# Mutating a nanobody against a Bradyrhizobium DUF2141 protein

The surface this nanobody covers is made mostly of loops, which offer hydrophobic side chains and exposed backbone, with arginines on the neighboring strands. It belongs to a DUF2141 domain-containing protein from Bradyrhizobium, and the sequence used may be a single domain. All structures and outcomes here come from structure prediction, and no binding has been measured.

Target sequence: MMKIATAFISAVLLTSASGYAKDYRLDYGIETPTDGDAGSTACPYGVCHVKVEKLNLTVIIFLSRDDPDHARIQIEGKPGCCFFELGAPSQRIVPGDPPPRLRFFTGMAPQGLLYFQNEPAGNLYLRFHLD

Starting nanobody: QVQLQESGGGLVQAGGSLRLSCAASGTTFRIDNMGWYRQAPGKERELVAGIISRGSTDYADSVKGRFTISRDNAKNTVYLQMNSLKPEDTAVYYCAVALSSSSPSGYGDAYWGQGTQVTVSS

Structure prediction before any mutation:
């Protein structure tokens, strides 16, 4: 009884440790009216920064291993960039196939003011390969 | 989970009026921005009207003077009063909200309703 219980506890701990994969693969596409870029990168769970140097943008992905059905996306660029629909500084998505199209926008969001969207600054596409 | 429920859509004759409502539930976080989008078949989704928690509003040029957005913060509800409706206003109308947050933990995101059909006949 005790030997079997000890072996089961050890097996459970080893199984739990094997669940700590650190990275997932991310394919990205980003386009603007005048330019675009695409690539593939390894992303750590938690916070992933994808530098798109051709466009001077950084895509920031928040994805917890404990909540893999909900990713949250930010785009950083020059001052006033970037926002999603309704002036939101981030956009939550469900990782899926085909990748969703995320429109993003420029403009400063002064305290308490809502910027009505001008022409979109571009589109972001993400494809997640989890595990 | 933030849930958004639109109501008030339907069929109306040109020149008529409709009032859309959208109630947000399932959150204890403050809703900063609320708005209405619309999407006609084969068209891009467009922002029609937006309102922030302090009451400042903005409108698409195509609806200025005809549509009025308002909100009831106690009910977490946004309204769109649509007057002088035109056939070109025919679309699915979507409610959207953005929660108050600068935190990376998921606040500040936009959330969407399922949409309500507005059909304006000539």
């Amino acid at each position: 009884m005790m030997k079997i219980a000890t072996a089961f506890i050890s097996a459970v701990l080893l199984t739990s440790a094997s669940g700590y994969a650190k990275d997932y693969r991310l394919d990205y596409g980003i386009e603007t009216p005048t330019d675009g870029d695409a690539g593939s990168t390894a992303c750590p769970y938690g916070v992933c920064h994808v530098k798109v140097e051709k466009l001077n943008l950084t895509v920031i992905i928040f994805l917890s291993r404990d909540d893999p059905d909900h990713a949250r996306i930010q785009i950083e660029g020059k001052p006033g960039c970037c926002f999603f629909e309704l002036g939101a500084p981030s956009q939550r998505i469900v990782p899926g196939d085909p990748p969703p199209r995320l429109r993003f926008f420029t403009g400063m969001a002064p305290q308490g003011l809502l910027y009505f969207q001008n022409e979109p600054a571009g589109n972001l596409y993400l494809r997640f390969h989890l595990d | 989970q933030v849930q958004l429920q639109e109501s008030g859509g339907g069929l109306v004759q040109a020149g008529g009026s409709l009032r859309l409502s959208c109630a947000a539930s399932g959150t204890t976080f403050r809703i900063d921005n609320m708005g209405w989008y619309r999407q006609a078949p084969g068209k891009e989704r467009e922002l029609v009207a937006g309102i922030i928690s302090r009451g400042s509003t903005d409108y698409a040029d195509s609806v200025k003077g005809r549509f009025t957005i308002s909100r009831d913060n106690a009910k977490n509800t946004v309204y769109l009063q649509m007057n002088s409706l035109k056939p070109e206003d025919t679309a699915v109308y979507y409610c959207a909200v953005a929660l108050s947050s600068s935190s990376p933990s998921g606040y500040g995101d936009a959330y969407w309703g399922q949409g309500t059909q507005v059909t304006v006949s000539s």

Residues are numbered sequentially along each chain, without an antibody numbering scheme. At the start, the binder's N33 and Y37 hold the target loop at E85 and L86, while its L47 and D58 rest against target F116. Binder E44 pairs with target R101, and CDR3 reaches target R72, S90 and R92. Each step mutates the running best and is compared with it.

## Step 1: A98L + D109E

In the binder's CDR3, A98 only grazes target L86 and A88. D109 lies against target R72 and R92 and hydrogen-bonds to S90.

The variant is predicted to bind better and becomes the running best. L98 settles against target A88, E109 forms salt bridges with target R72 and R92, and the backbone of binder G108 now hydrogen-bonds to target S90. Glutamate's extra methylene probably brings the charge within reach of the arginines, while leucine adds nonpolar contact. Either mutation, or both, could account for the gain.

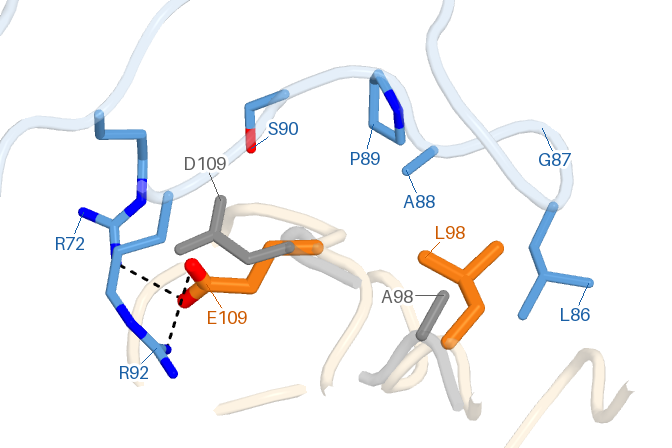
D109E and A98L near target R72, L86, A88, S90 and R92, with old side chains gray, new ones orange and target residues blue. The close-ups each come from a single predicted structure, whose polar contacts are dashed; the text goes by what most predictions agree on, which may be fewer bonds.

## Step 2: N33L + Y111W

Binder N33, in CDR1, touches target L86 and hydrogen-bonds to its backbone. Y111, in CDR3, brushes target R92.

Computed binding goes down sharply, and the pair is dropped. L33 still touches target L86 but cannot make the hydrogen bond, and W111 finds no lasting contact. Binder G108 also loses its backbone-to-backbone bond with target S90. Leaving the target's backbone without a polar partner is a plausible cost, though the tryptophan may share the blame.

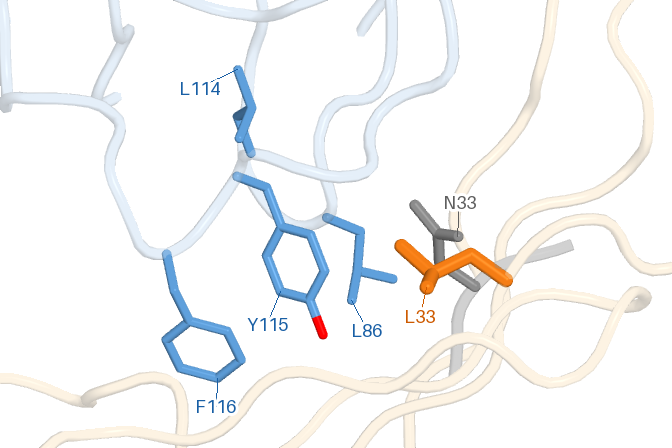
N33L beside target L86, L114, Y115 and F116.

## Step 3: E109Y + A110H

Binder E109 carries the salt bridges to target R72 and R92. Its CDR3 neighbor A110 makes only glancing contact with target E85, A88 and S90.

Predicted binding is reduced, so the running best stands. H110 lies against target E85 and A88 and hydrogen-bonds to Q91. Y109 keeps contact with target R92, but the salt bridges are gone, as is the backbone-to-backbone bond from binder G108 to target S90. The histidine's new contacts apparently do not make up for these losses.

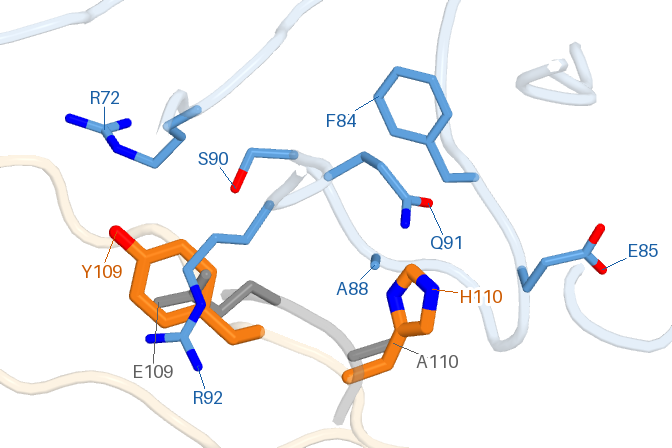
A110H and E109Y among target R72, E85, A88, Q91 and R92.

## Step 4: I52S + D58G

Both positions are in the binder's CDR2. In the running best, I52 has no consistent contact with the target, and D58 sits against target F116.

Computed binding goes up, and both mutations are carried forward. The new residues touch little: S52 skims target F116, and G58 skims L113 and F116. The gains appear elsewhere, as binder N33 meets target F116 and binder Y107 meets target F62 and Q74. Removing bulk, and a charge beside an aromatic ring, may let the hydrophobic target loop sit more comfortably.

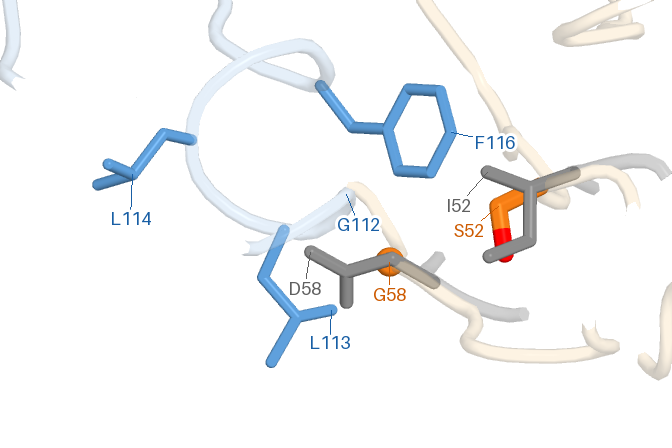
D58G and I52S beside target G112, L113, L114 and F116.

## Step 5: G50W + Y107T

Binder G50, in CDR2, is in faint contact with target F116. Y107, in CDR3, lies across target F62, R72 and Q74.

This variant is predicted to bind worse and is set aside. The pose shifts, and binder N33 loses target F116. W50 brushes target L86 and the loop around Y115 and F116 without seating firmly, and T107 only grazes target R72, Q74 and S90. The tryptophan may crowd the interface, while threonine offers less surface than the tyrosine ring.

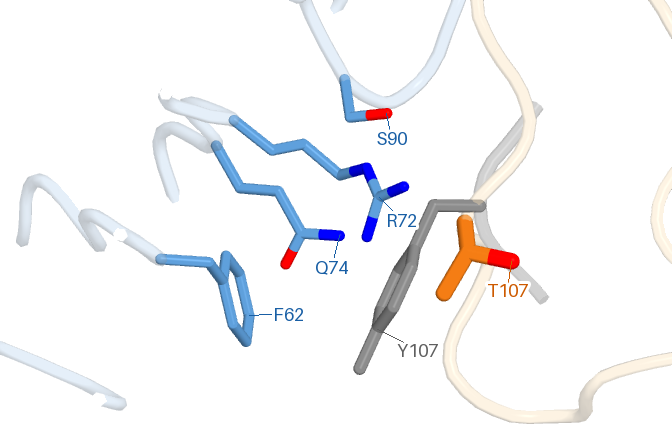
Y107T near target F62, R72, Q74 and S90.

## Step 6: S52L + A96P

Binder S52 lightly touches target F116, and A96, at the base of CDR3, rests on target L86.

Predicted binding is greatly reduced, and neither mutation is kept. L52 presses against target F116 and P96 stays on L86. However, binder N33 loses target F116, binder L47 loses target Q117, and binder Y37 no longer hydrogen-bonds to target E85. Proline lacks a backbone NH and could distort the strand leading into CDR3, while leucine may restore unwelcome bulk at 52.

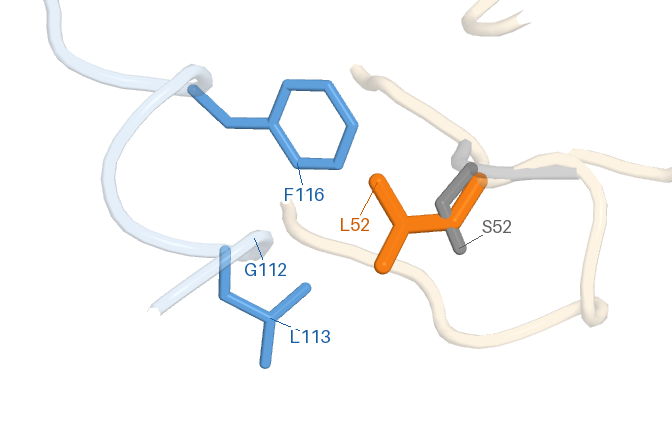
S52L beside target G112, L113 and F116.

## Step 7: T57A + V97D

Binder T57, in CDR2, grazes target L113 and F116. V97, in CDR3, grazes target L86.

Computed binding falls steeply, leaving the running best in place. The complex cannot be modelled reliably, so no new contacts can be read. One possibility is that aspartate puts a charge where valine helps support the nanobody's own loops, but the contacts do not settle this.

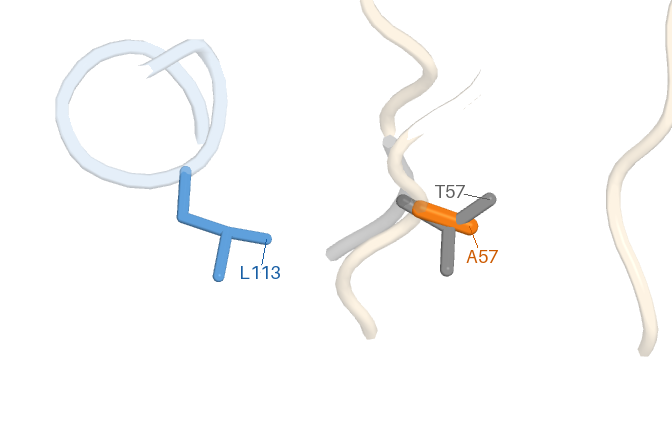
T57A near target L113, with the variant laid onto the earlier design's pose.

## Step 8: L98K + E109M

Binder L98 covers target L86 and A88, and E109 pairs with target R72 and R92.

The pair is predicted to bind worse and is discarded. K98 runs along target L86, G87 and A88, and M109 touches target R72, S90 and R92 without salt bridges. Binder N33 trades target F116 for L114, binder L47 loses target Q117, and binder Y107 loses target F62. Removing a negative charge and adding a positive one probably suits this arginine-bearing surface poorly.

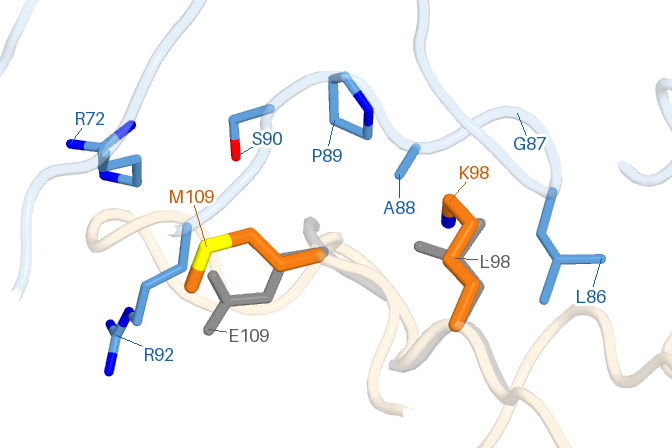
E109M and L98K near target R72, L86, G87, A88, S90 and R92.

## Step 9: Y107G + G108D

In CDR3, Y107 contacts target F62, R72 and Q74, and G108 bonds through its backbone to target S90.

Computed binding goes down, so the running best is retained. G107 hardly reaches target R72 and S90. D108 touches target P89 and keeps a hydrogen bond to S90, but the backbone-to-backbone pairing is lost. Binder N33 and Y37 also lose side-chain contact with target F116 and L86, respectively. The missing ring may matter, and glycine at 108 may permit a backbone shape that aspartate disfavors.

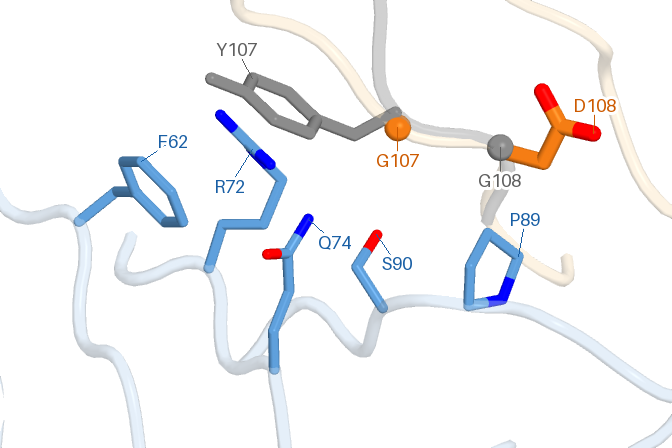
G108D and Y107G near target F62, R72, Q74, P89 and S90.

## Step 10: G50F + S105R

Binder G50 sits at the edge of target F116, and S105, in CDR3, brushes target R72.

Predicted binding is reduced, and the variant is left behind. F50 lies against target L114 and F116, and binder A60 also gains F116, but binder N33 loses it and binder L47 loses target Q117. R105 holds no stable contact. The added ring seems to displace existing contacts, and arginine may be repelled by target R72.

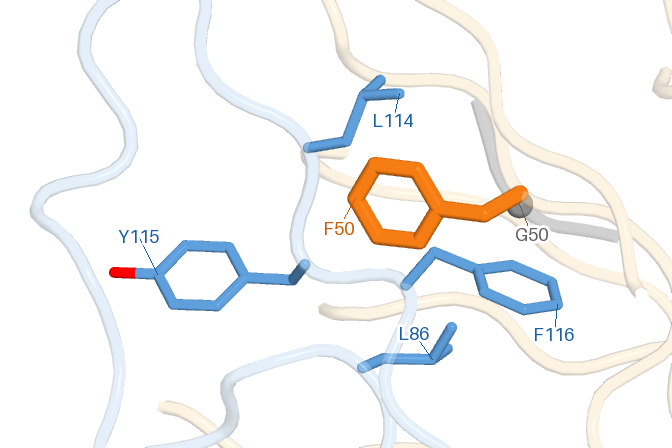
G50F among target L86, L114, Y115 and F116.

## Step 11: G50T + G58T

These CDR2 glycines both skim target F116, and G58 also skims target L113.

The variant is predicted to bind much worse and is not kept. No dependable pose emerges, so there are no contacts to explain the drop. Branched threonines could fill space that the target loop needs, which would agree with the results for tryptophan and phenylalanine at 50.

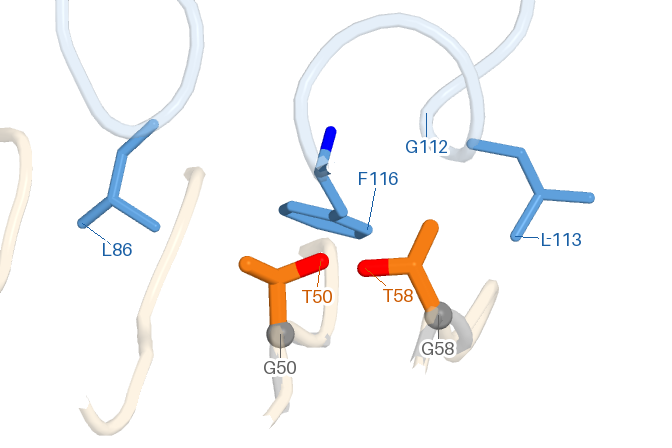
G58T and G50T near target L86, G112, L113 and F116, with the variant laid onto the earlier design's pose.

## Step 12: F29S + S56R

Binder F29, in CDR1, makes no lasting contact with the target. S56, in CDR2, just reaches target F116.

Predicted binding is improved, and this becomes the running best. R56 lies against target M108 and L113, while S29 remains off the interface. Binder Y107 gives up target F62 and Q74, so those contacts seem dispensable. Arginine's long aliphatic stem probably covers the hydrophobic side chains while its charge stays solvated, though an indirect effect of F29S cannot be excluded.

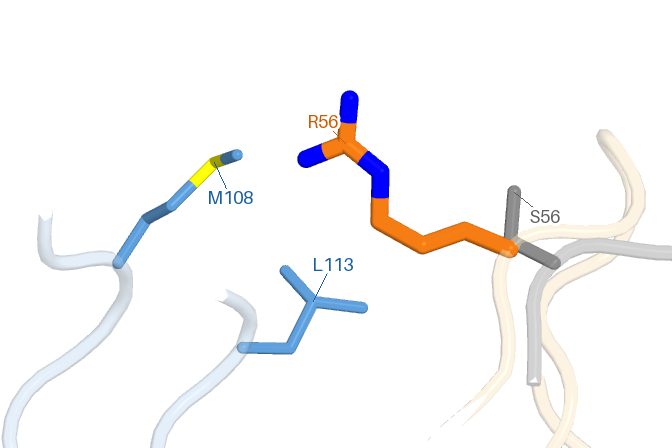
S56R beside target M108 and L113.

## Step 13: I51F + E109T

Binder I51, in CDR2, grazes target F116. In the running best, E109 lies against target R92 and forms a salt bridge with it.

Computed binding drops a long way, and the mutations are dropped. The pose shifts and F51 makes no steady contact. T109 touches target S90 and hydrogen-bonds to the backbone of S90 and R92, but has no charge to pair. Binder R45 gains a hydrogen bond to target R103, while binder N33, Y37 and L47 lose interactions with target F116, E85 and N118, respectively. The lost salt bridge is a likely contributor, and phenylalanine may strain a position that usually faces the nanobody's core.

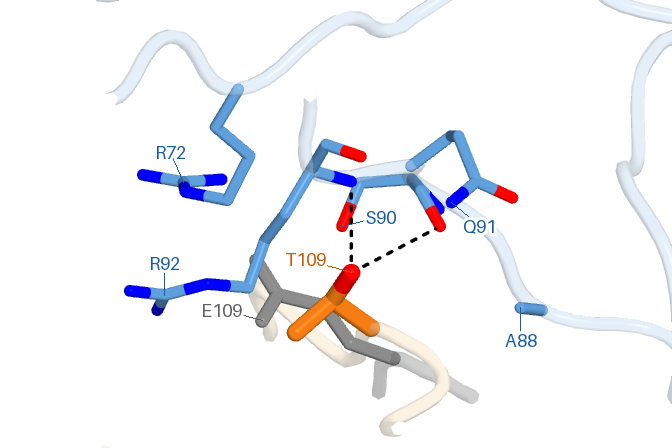
E109T near target R72, S90, Q91 and R92.

## Step 14: N33V + M34V

In CDR1, N33 hydrogen-bonds to the backbone of target L86 and touches F116. M34 only brushes target L86.

The result is predicted to bind worse, so the running best holds. V33 contacts target L86 and Y115 without the hydrogen bond, and V34 has no consistent contact. Binder L47 gains target L86, and binder R56 gains a backbone hydrogen bond with target Y115 but loses L113. As with leucine at 33, nonpolar contact seems a poor substitute for the amide, although M34V may also disturb the core.

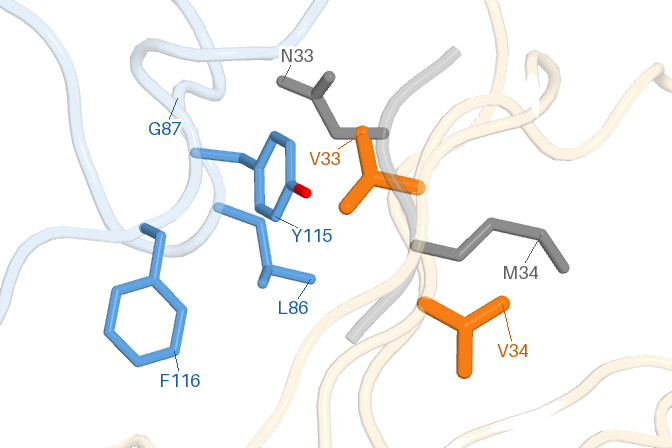
N33V and M34V near target L86, G87, Y115 and F116.

## Step 15: S52V + L98H

Binder S52 lightly touches target L113 and F116, and L98 covers target L86 and A88.

Predicted binding is strongly reduced, and the pair is not adopted. V52 rests against target F116, and H98 contacts the same residues that leucine did. The contacts alone do not explain so large a loss. Extra bulk at 52, or a polar ring on a nonpolar patch, could be responsible.

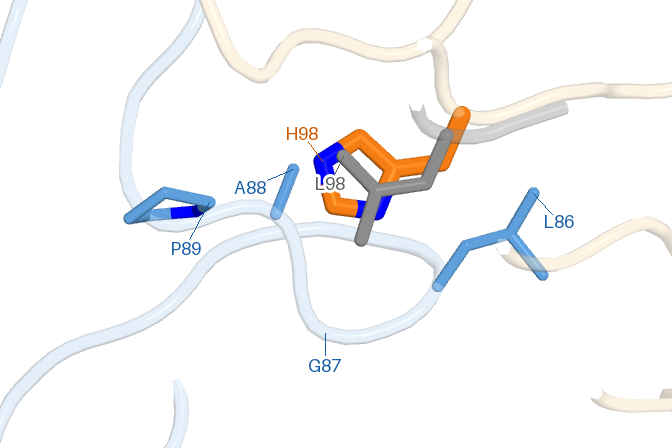
L98H beside target L86, G87, A88 and P89.

## The best design and what the target asks for

The best design comes from step 12 and carries F29S + I52S + S56R + D58G + A98L + D109E. It is predicted to bind far better than the starting nanobody, and its interface is modelled with confidence.

Final nanobody: QVQLQESGGGLVQAGGSLRLSCAASGTTSRIDNMGWYRQAPGKERELVAGISSRGRTGYADSVKGRFTISRDNAKNTVYLQMNSLKPEDTAVYYCAVLLSSSSPSGYGEAYWGQGTQVTVSS

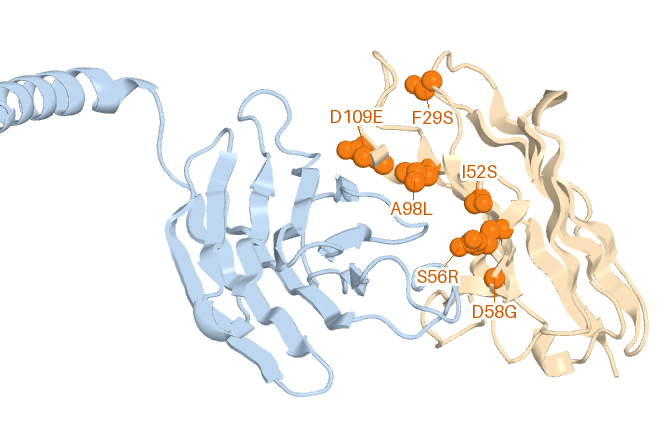
The whole final complex, with the target pale blue, the binder pale orange and side chains that differ from the start shown as orange spheres.

Since every step changes two residues, preferences at single positions are inferences. Around target E85 to A88, the predictions favor a mix of hydrogen bonding and nonpolar cover. Binder N33 and Y37 bond to the backbone of target L86, and Y37 also bonds to E85, against which binder W112 rests. Binder A96 and L98 cover target L86, with L98 extending to A88.

On the target's basic side, the predictions favor glutamate at binder 109, facing target R92. Binder Y107 lies on target R72, and G108 pairs its backbone with target S90. In the framework, the unmutated E44 pairs with target R101, and L47 holds target F116 to N118.

Near target F116, the predictions favor room: glycine at binder 50 and 58, and serine at 52. A long side chain such as arginine at 56 can then reach target M108 and L113. They disfavor added bulk at binder 50 to 52, nonpolar replacements for N33, loss of the negative charge at 109, and proline, charged or polar residues at the base of CDR3, from 96 to 98.